Biochemist: How does the starting design, a 74-residue minibinder, sit on its target, a secreted protein?

The target sequence: MKLLSSILISCALFSGIAQASSSQAWNEQRQQMLKACLTASQFKNAHARGKPAEFDDQAGMSALLIEGVYPQKHMQQRTGTELCLYDRQHQRAFVSEWSPEAK

The starting binder: SEEEFRERVREALRRLIKHIRSGMPVEELEKMIEEAAKELAKRVEDEEDEILVTAFGIILERAMREKKEREEES

Backbone model:
């Protein structure tokens, strides 16, 4: 029964893959957040600054600073920063202007 | 320590999200959120703190808007 042997081999690989898959899944989740944040950003040449901040699964949000260049000509290539909030469950991001000293 | 403060911000968000979902009145929630945000903002010392406290406020504002919309549709 050659099909049964193939199933057993797959089970053994799943044990090893599961451990690597957990590390890979974490990296993929971070990359998906970055893609979503960069897509939601208004900036040219947008990029992340620093490491993400994480909230627990009840909130289900991650936060990440995004820097870039304002695209409007009247901004004269001024750089800016946005706070990106990423909804992990729905894989959606939204951004707000980051101006902590304006308080 | 600053890590203890950041964990308190995370825990405060978790608790307020549960209150929003459990049907606490909007007026009471708004007062609790405003007071919490003011107290947390006083303790911000670095950029990582600022990120968490700013995110705290934005996440709760969105959750409250969604709650108000659900209640108005009824």
């Amino acid at each position: 029964m050659k099909l049964l042997s193939s199933i057993l081999i797959s089970c053994a690989l799943f044990s090893g893959i599961a451990q690597a898959s957990s590390s890979q899944a974490w990296n993929e989740q971070r990359q998906q957040m970055l893609k979503a944040c960069l897509t939601a950003s208004q900036f040219k040449n947008a990029h992340a600054r620093g490491k993400p901040a994480e909230f627990d699964d009840q909130a289900g949000m991650s936060a990440l600073l995004i820097e870039g260049v304002y695209p409007q000509k009247h901004m004269q290539q001024r750089t800016g920063t946005e706070l990106c909030l990423y909804d992990r469950q729905h894989q959606r991001a939204f951004v707000s202007e980051w101006s902590p000293e304006a308080k | 320590s600053e890590e203890e403060f950041r964990e308190r911000v995370r825990e405060a968000l978790r608790r307020l999200i549960k209150h929003i979902r459990s049907g606490m009145p909007v007026e009471e929630l708004e007062k609790m959120i405003e007071e919490a945000a003011k107290e947390l903002a006083k303790r911000v010392e670095d950029e990582e703190d600022e990120i968490l406290v700013t995110a705290f406020g934005i996440i709760l504002e969105r959750a409250m808007r969604e709650k108000k919309e659900r209640e108005e549709e009824s």

Structural biologist: The structures and binding changes here are all computed, not measured. Binder helix 3 lays Ile51, Thr54, Ile58 and Ile59 across a hydrophobic patch formed by target Met61, Leu65, Leu83, Leu85 and Trp98. Helix 1 follows the target loop carrying Asp56 and Gln58, and both helices meet target Phe55.

Biochemist: With E48M and F56K, does the binder become less sticky?

Structural biologist: Yes, far less in the prediction, with no reliable binding position. Binder Glu48 originally grazes target Lys51, and binder Phe56 grazes target Phe55. Losing an acid near lysine or adding charge near that ring could be responsible.

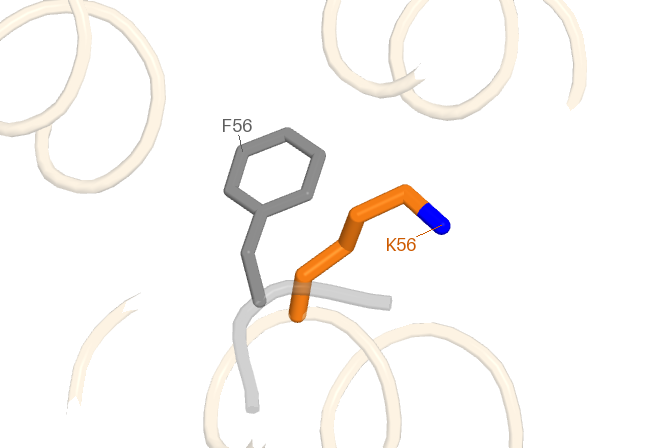
F56K overlaid on the lead's pose, with the old side chain gray and the new orange; target residues, blue elsewhere, are too distant to appear. Only one of the repeated predictions is pictured each time, with dashes for its possible hydrogen bonds; some don't hold up in repeat predictions, and the text doesn't count them.

Biochemist: Is the E47Q, E48V, E50L, I51L mutant stronger than the current lead?

Structural biologist: No, it is predicted to be much weaker, and its placement is uncertain. Three acids disappear, including binder Glu47, which pairs with target Arg49. The side chain against target Leu65 and Trp98 also changes shape, so charge and fit are both suspects.

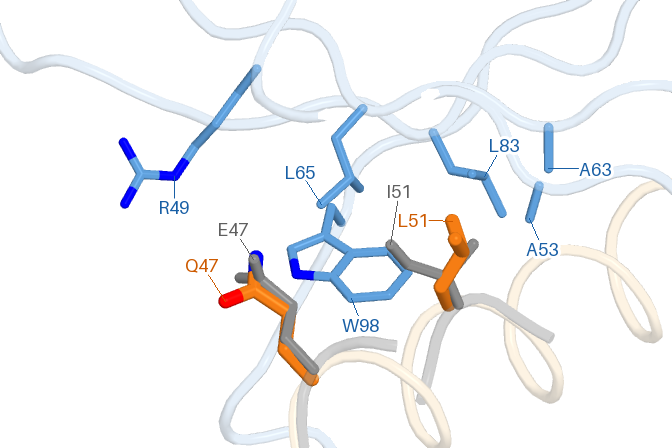
I51L and E47Q, with target Arg49, Leu65 and Trp98.

Biochemist: Suppose E48A and I59V were present. Would this be a poorer binder?

Structural biologist: Yes, far poorer as modelled, without a convincing docking. In the lead, binder Ile59 nestles against target Phe55, Met61 and Leu85. The smaller valine may underfill that site, though E48A could matter too.

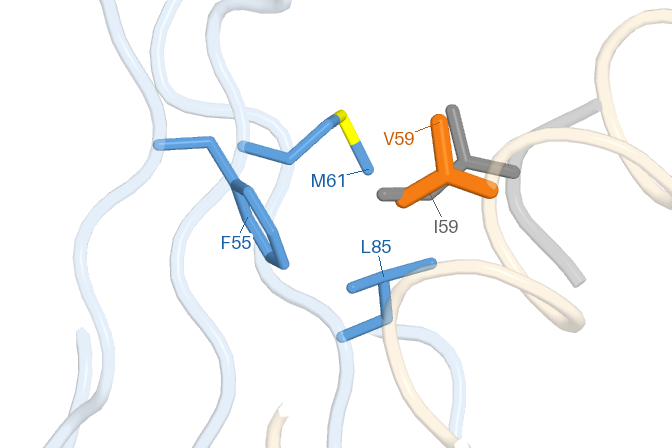
I59V, with target Phe55, Met61 and Leu85.

Biochemist: Do R21Y and E50N make it less sticky?

Structural biologist: Yes, predicted binding falls. Binder Arg21 donates a hydrogen bond to the backbone of target Gln58, whereas tyrosine finds no lasting partner. Binder Asn50 keeps target Trp98 but loses Pro100, and binder Lys18 leaves target Gln58.

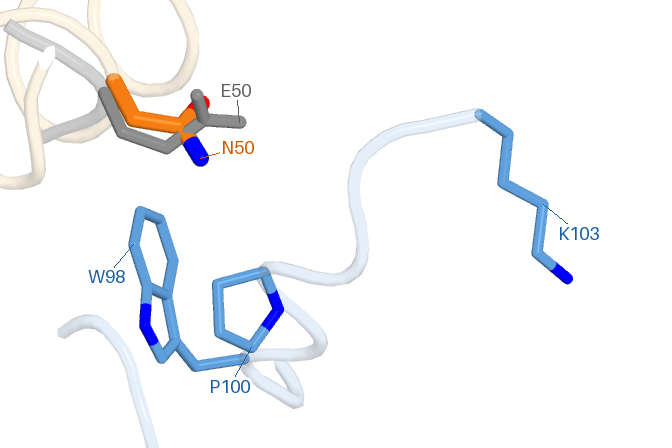
E50N, with target Trp98, Pro100 and Lys103.

Biochemist: Is the I20L, A41M, I51V, R62L mutant a stronger binder?

Structural biologist: No, it is computed to be weaker. Binder positions 20 and 41 stay off the interface, Val51 still meets target Leu65 and Trp98, and binder Leu62 still meets target Phe94. Binder Lys18 loses target Gln58, but the contacts offer no clear explanation.

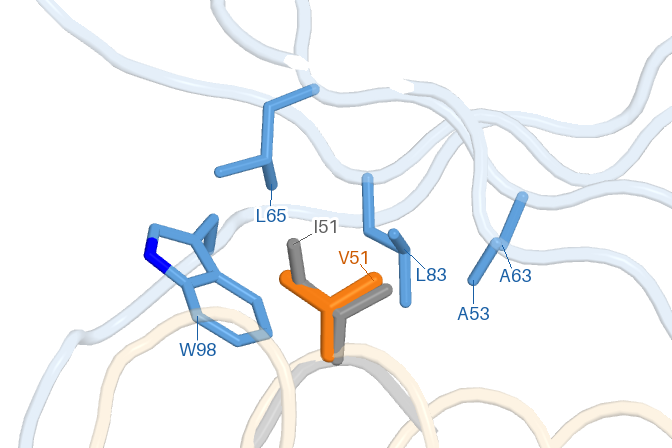
I51V, with target Leu65, Leu83 and Trp98.

Biochemist: Suppose it carried E48D and E50Y. Would binding be poorer?

Structural biologist: Yes, poorer by prediction. The binder's shorter Asp48 no longer brushes target Lys51, while its Tyr50 preserves contact with target Trp98 and Pro100. Helix 1 also loses packing against target Asp56 and Gln58.

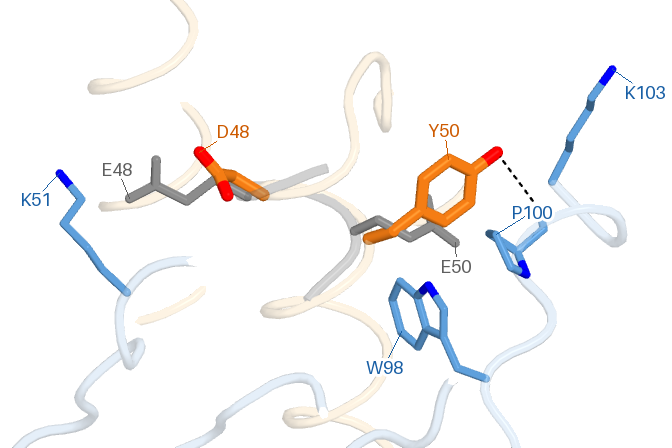
E50Y and E48D, with target Lys51, Trp98 and Pro100.

Biochemist: With I58Y and I59M, is it less sticky?

Structural biologist: Yes, much less is the expectation, and no dependable complex emerges. Both original isoleucines rest on target Leu85. A bulky tyrosine and a flexible methionine may fit that strand surface poorly together.

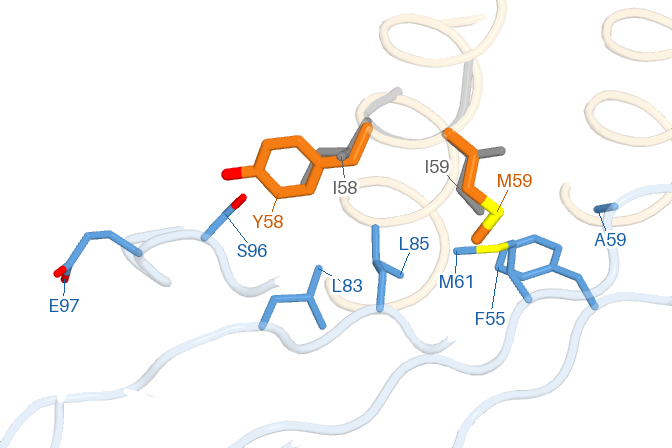
I58Y and I59M overlaid on the lead's pose, with target Phe55, Met61 and Leu85.

Biochemist: Does the R14F, R21E, L52F, A55R mutant bind more strongly?

Structural biologist: No, far more weakly in the prediction, with its position unresolved. It gives up the arginines that bond to target Asp56 and Gln58. It also puts a long, charged side chain where little binder Ala55 meets target Phe55, which could crowd the interface.

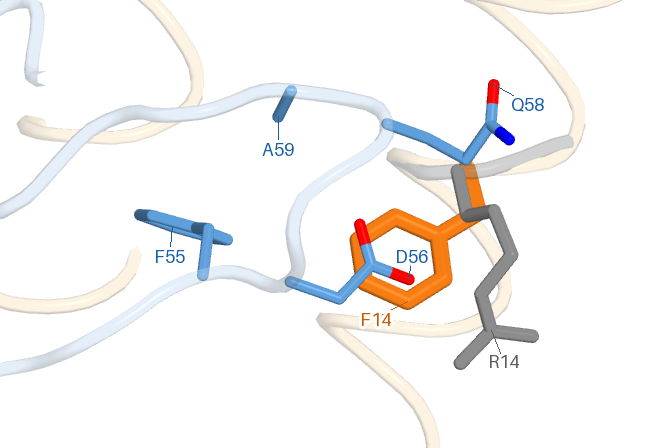
R14F overlaid on the lead's pose, with target Phe55, Asp56 and Gln58.

Biochemist: Suppose E47Q and L52I were present. Would it bind more poorly?

Structural biologist: Yes, the computed loss is large. Binder Gln47 still lies against target Leu65 but, being neutral, loses the salt bridge to target Arg49. Binder Ile52 keeps target Phe55 and loses Ala53. Helix 1 sheds some packing too, although its Ile17 gains target Ala59.

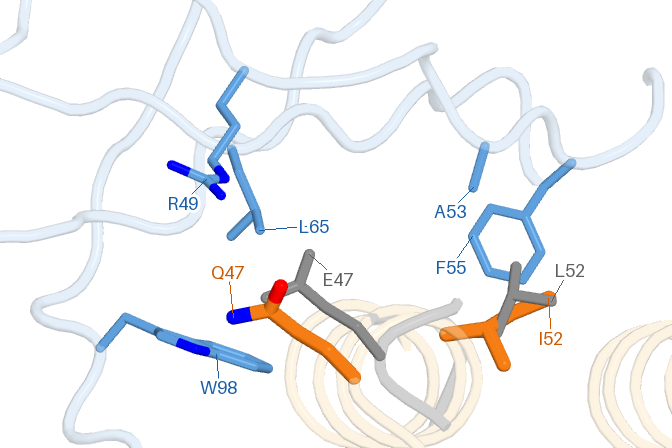
E47Q and L52I, with target Arg49, Ala53 and Phe55.

Biochemist: Do L52A and I59T reduce its stickiness?

Structural biologist: Yes, sharply as modelled, leaving no trustworthy arrangement. Both original side chains press on target Phe55. Shrinking one and making the other polar probably strips hydrophobic cover from that ring.

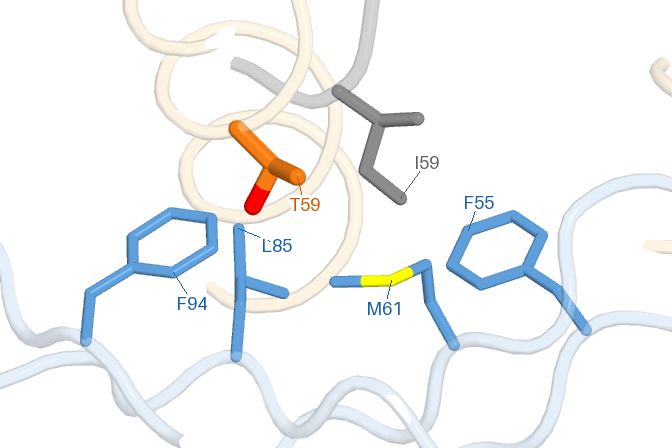
I59T overlaid on the lead's pose, with target Phe55, Met61 and Leu85.

Biochemist: Is the E47D, E50Q mutant stronger than the current lead?

Structural biologist: No, predicted binding is far weaker. Binder Asp47 retains its charge yet loses target Arg49 and Leu65, suggesting that reach matters. Binder Gln50 also loses target Pro100, while keeping Trp98.

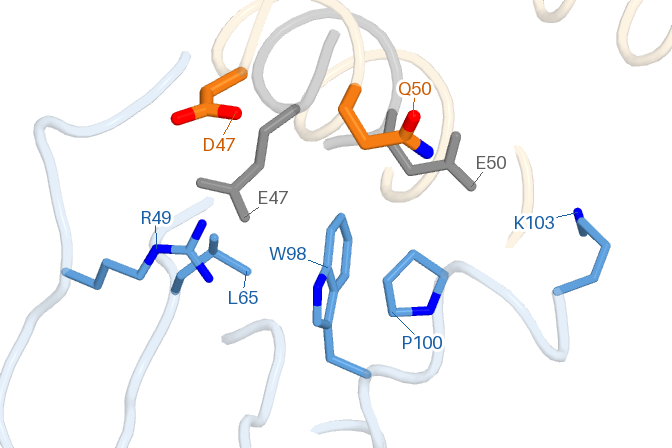
E50Q and E47D, with target Arg49, Leu65, Trp98 and Pro100.

Biochemist: Suppose it had R14Y, I17M, K18L and R21S. Would it be poorer?

Structural biologist: Yes, it is expected to be poorer. Binder Tyr14 still touches target Asp56 and Gln58 but cannot form a salt bridge. Binder Met17, Leu18 and Ser21 only skim target Gln58, and the hydrogen bond to its backbone is gone.

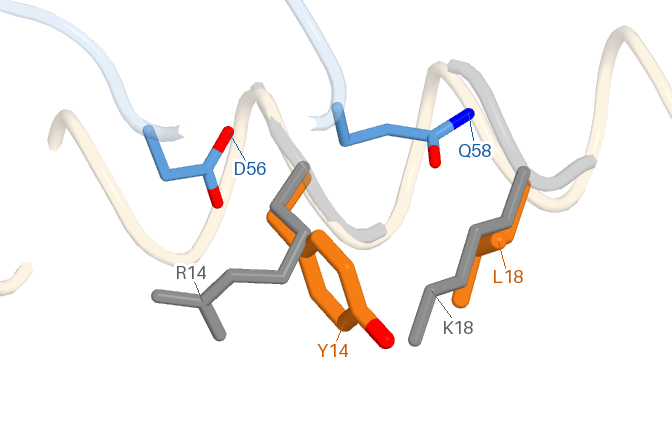
R14Y and K18L, with target Asp56 and Gln58.

Biochemist: With I51V and L52Q, does it become less sticky?

Structural biologist: Yes, far less by prediction, with no settled binding position. Polar glutamine plausibly suits target Ala53 and Phe55 less than leucine does, but its effect cannot be separated from the valine's.

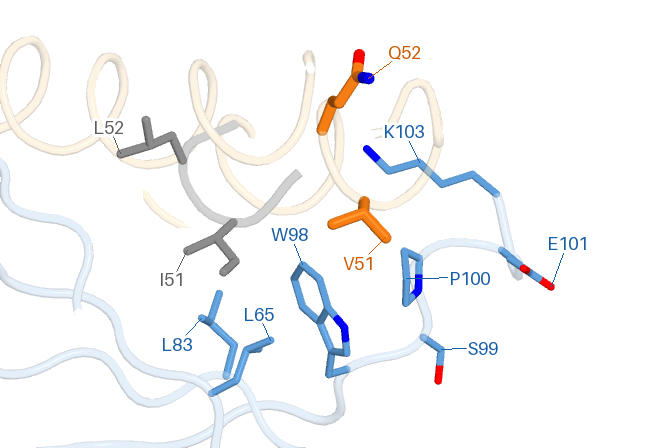
I51V and L52Q overlaid on the lead's pose, with target Leu65, Leu83 and Trp98.

Biochemist: Is the L13M, I58L mutant a stronger binder?

Structural biologist: Yes, it is predicted to be stronger and becomes the current lead. Binder Met13 keeps target Phe55 and Ala59, and binder Leu58 keeps target Leu85. Target Phe55 gains contact with binder Val9 while easing away from binder Ala55. Subtle hydrophobic repacking may explain the gain.

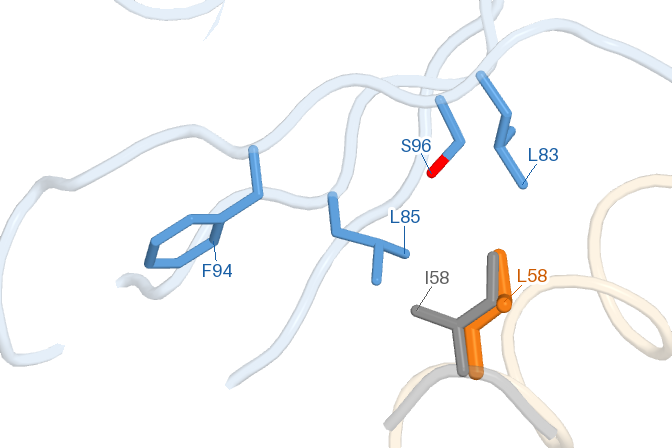
I58L, with target Leu83, Leu85 and Phe94.

Biochemist: Suppose R14Q, R21A, E47D and A55S were added. Would binding be poorer?

Structural biologist: Yes, far poorer as computed, and the docking is uncertain. The lead's polar links to target Asp56, Gln58 and Arg49 are all put at risk, while serine adds polarity near target Phe55.

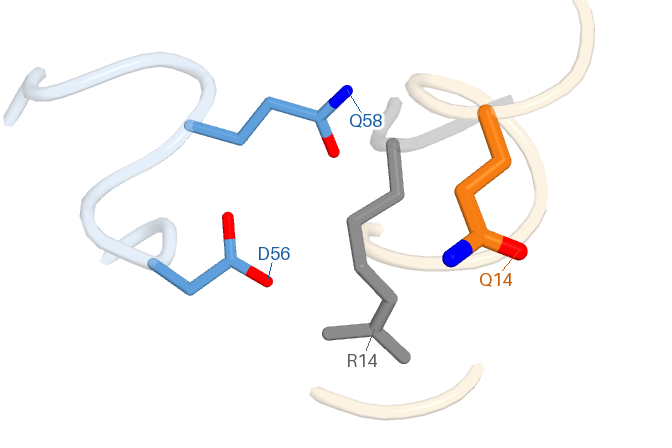
R14Q overlaid on the lead's pose, with target Asp56 and Gln58.

Biochemist: Do R14Q, V44F, E50F and L52K make it less sticky?

Structural biologist: Yes, the predicted drop is steep, with no reliable complex. Binder Val44 has no stable target contact to lose. Likelier causes are removing the charge facing target Asp56 and introducing lysine beside target Phe55.

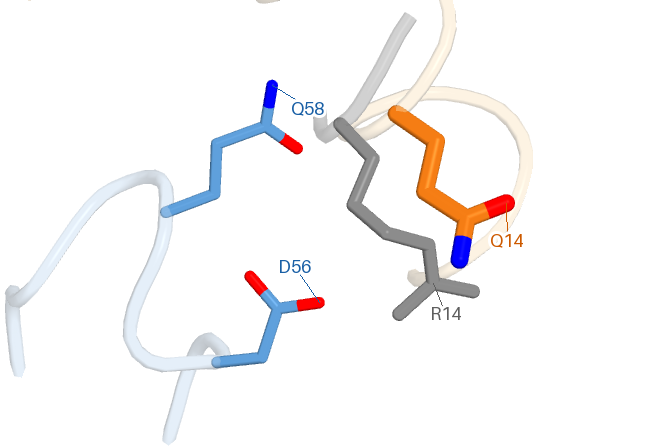
R14Q overlaid on the lead's pose, with target Asp56 and Gln58.

Biochemist: Is the I17L, I51V, L52W, A63F mutant stronger than the current lead?

Structural biologist: Yes, stronger as modelled, so all four carry forward. The broad ring of binder Trp52 spans target Ala53 and Phe55 and adds Glu54. Binder Leu17 and Phe63 newly reach target Ala59, while binder Val51 keeps target Leu65 and Trp98. Binder Ala55 regains target Phe55, though binder Arg14 and Lys18 lose some packing. Wider coverage of the loop may be what helps, but no substitution is isolated.

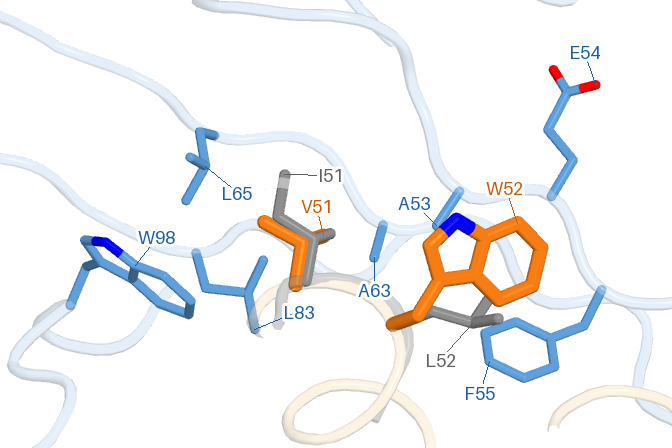
I51V and L52W, with target Ala53, Glu54, Phe55, Leu65 and Trp98.

Biochemist: Suppose E50L and T54V were present. Would it be a poorer binder?

Structural biologist: No, it is predicted to be about as good, so the lead stays. Binder Leu50 adds target Pro100 alongside Trp98, and binder Val54 meets target Leu83 and Trp98 as the similarly shaped threonine does. The extra hydrophobicity brings no evident gain.

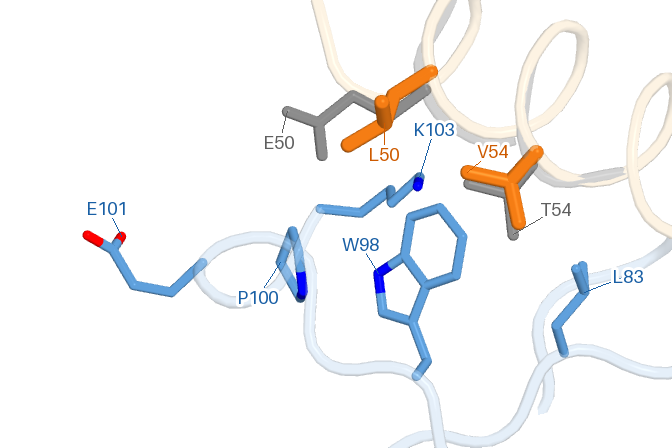
E50L and T54V, with target Leu83, Trp98 and Pro100.

Biochemist: Which design comes out best overall?

Structural biologist: The one combining L13M, I17L, I51V, L52W, I58L and A63F. It has a confidently modelled interface and is predicted to bind far better than the start.

Its sequence: SEEEFRERVREAMRRLLKHIRSGMPVEELEKMIEEAAKELAKRVEDEEDEVWVTAFGLILERFMREKKEREEES

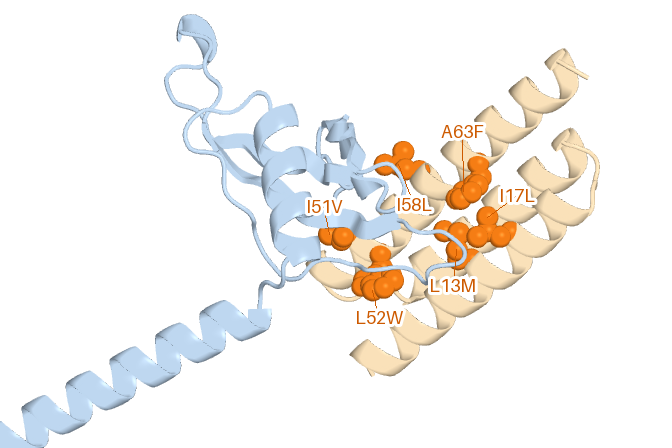
The final complex, with the target pale blue, the binder pale orange and the substituted side chains as orange spheres.

Biochemist: So what does this target want from a binder?

Structural biologist: The predictions favor a hydrophobic enclosure for target Phe55, built from binder Val9, Met13, a broad Trp52, a small Ala55, Phe56 and Ile59. Binder Leu17 and Phe63 extend that cover to target Ala59, while compact side chains at binder positions 51 and 54 sit against target Trp98.

Around this core, they favor long, complementary charged residues. Binder Arg10 and Arg14 pair with target Asp56, binder Glu47 and Glu48 pair with target Arg49 and Lys51 respectively, and binder Arg21 bonds to the backbone of target Gln58.

They disfavor mutants that shorten or neutralize those two glutamates, replace binder Arg14, Arg21 or Ile59, or put small or polar residues at binder position 52. Those substitutions always come with others, so each warning is an inference, but the predicted pattern is to cover target Phe55 with nonpolar side chains and keep the surrounding salt bridges within reach.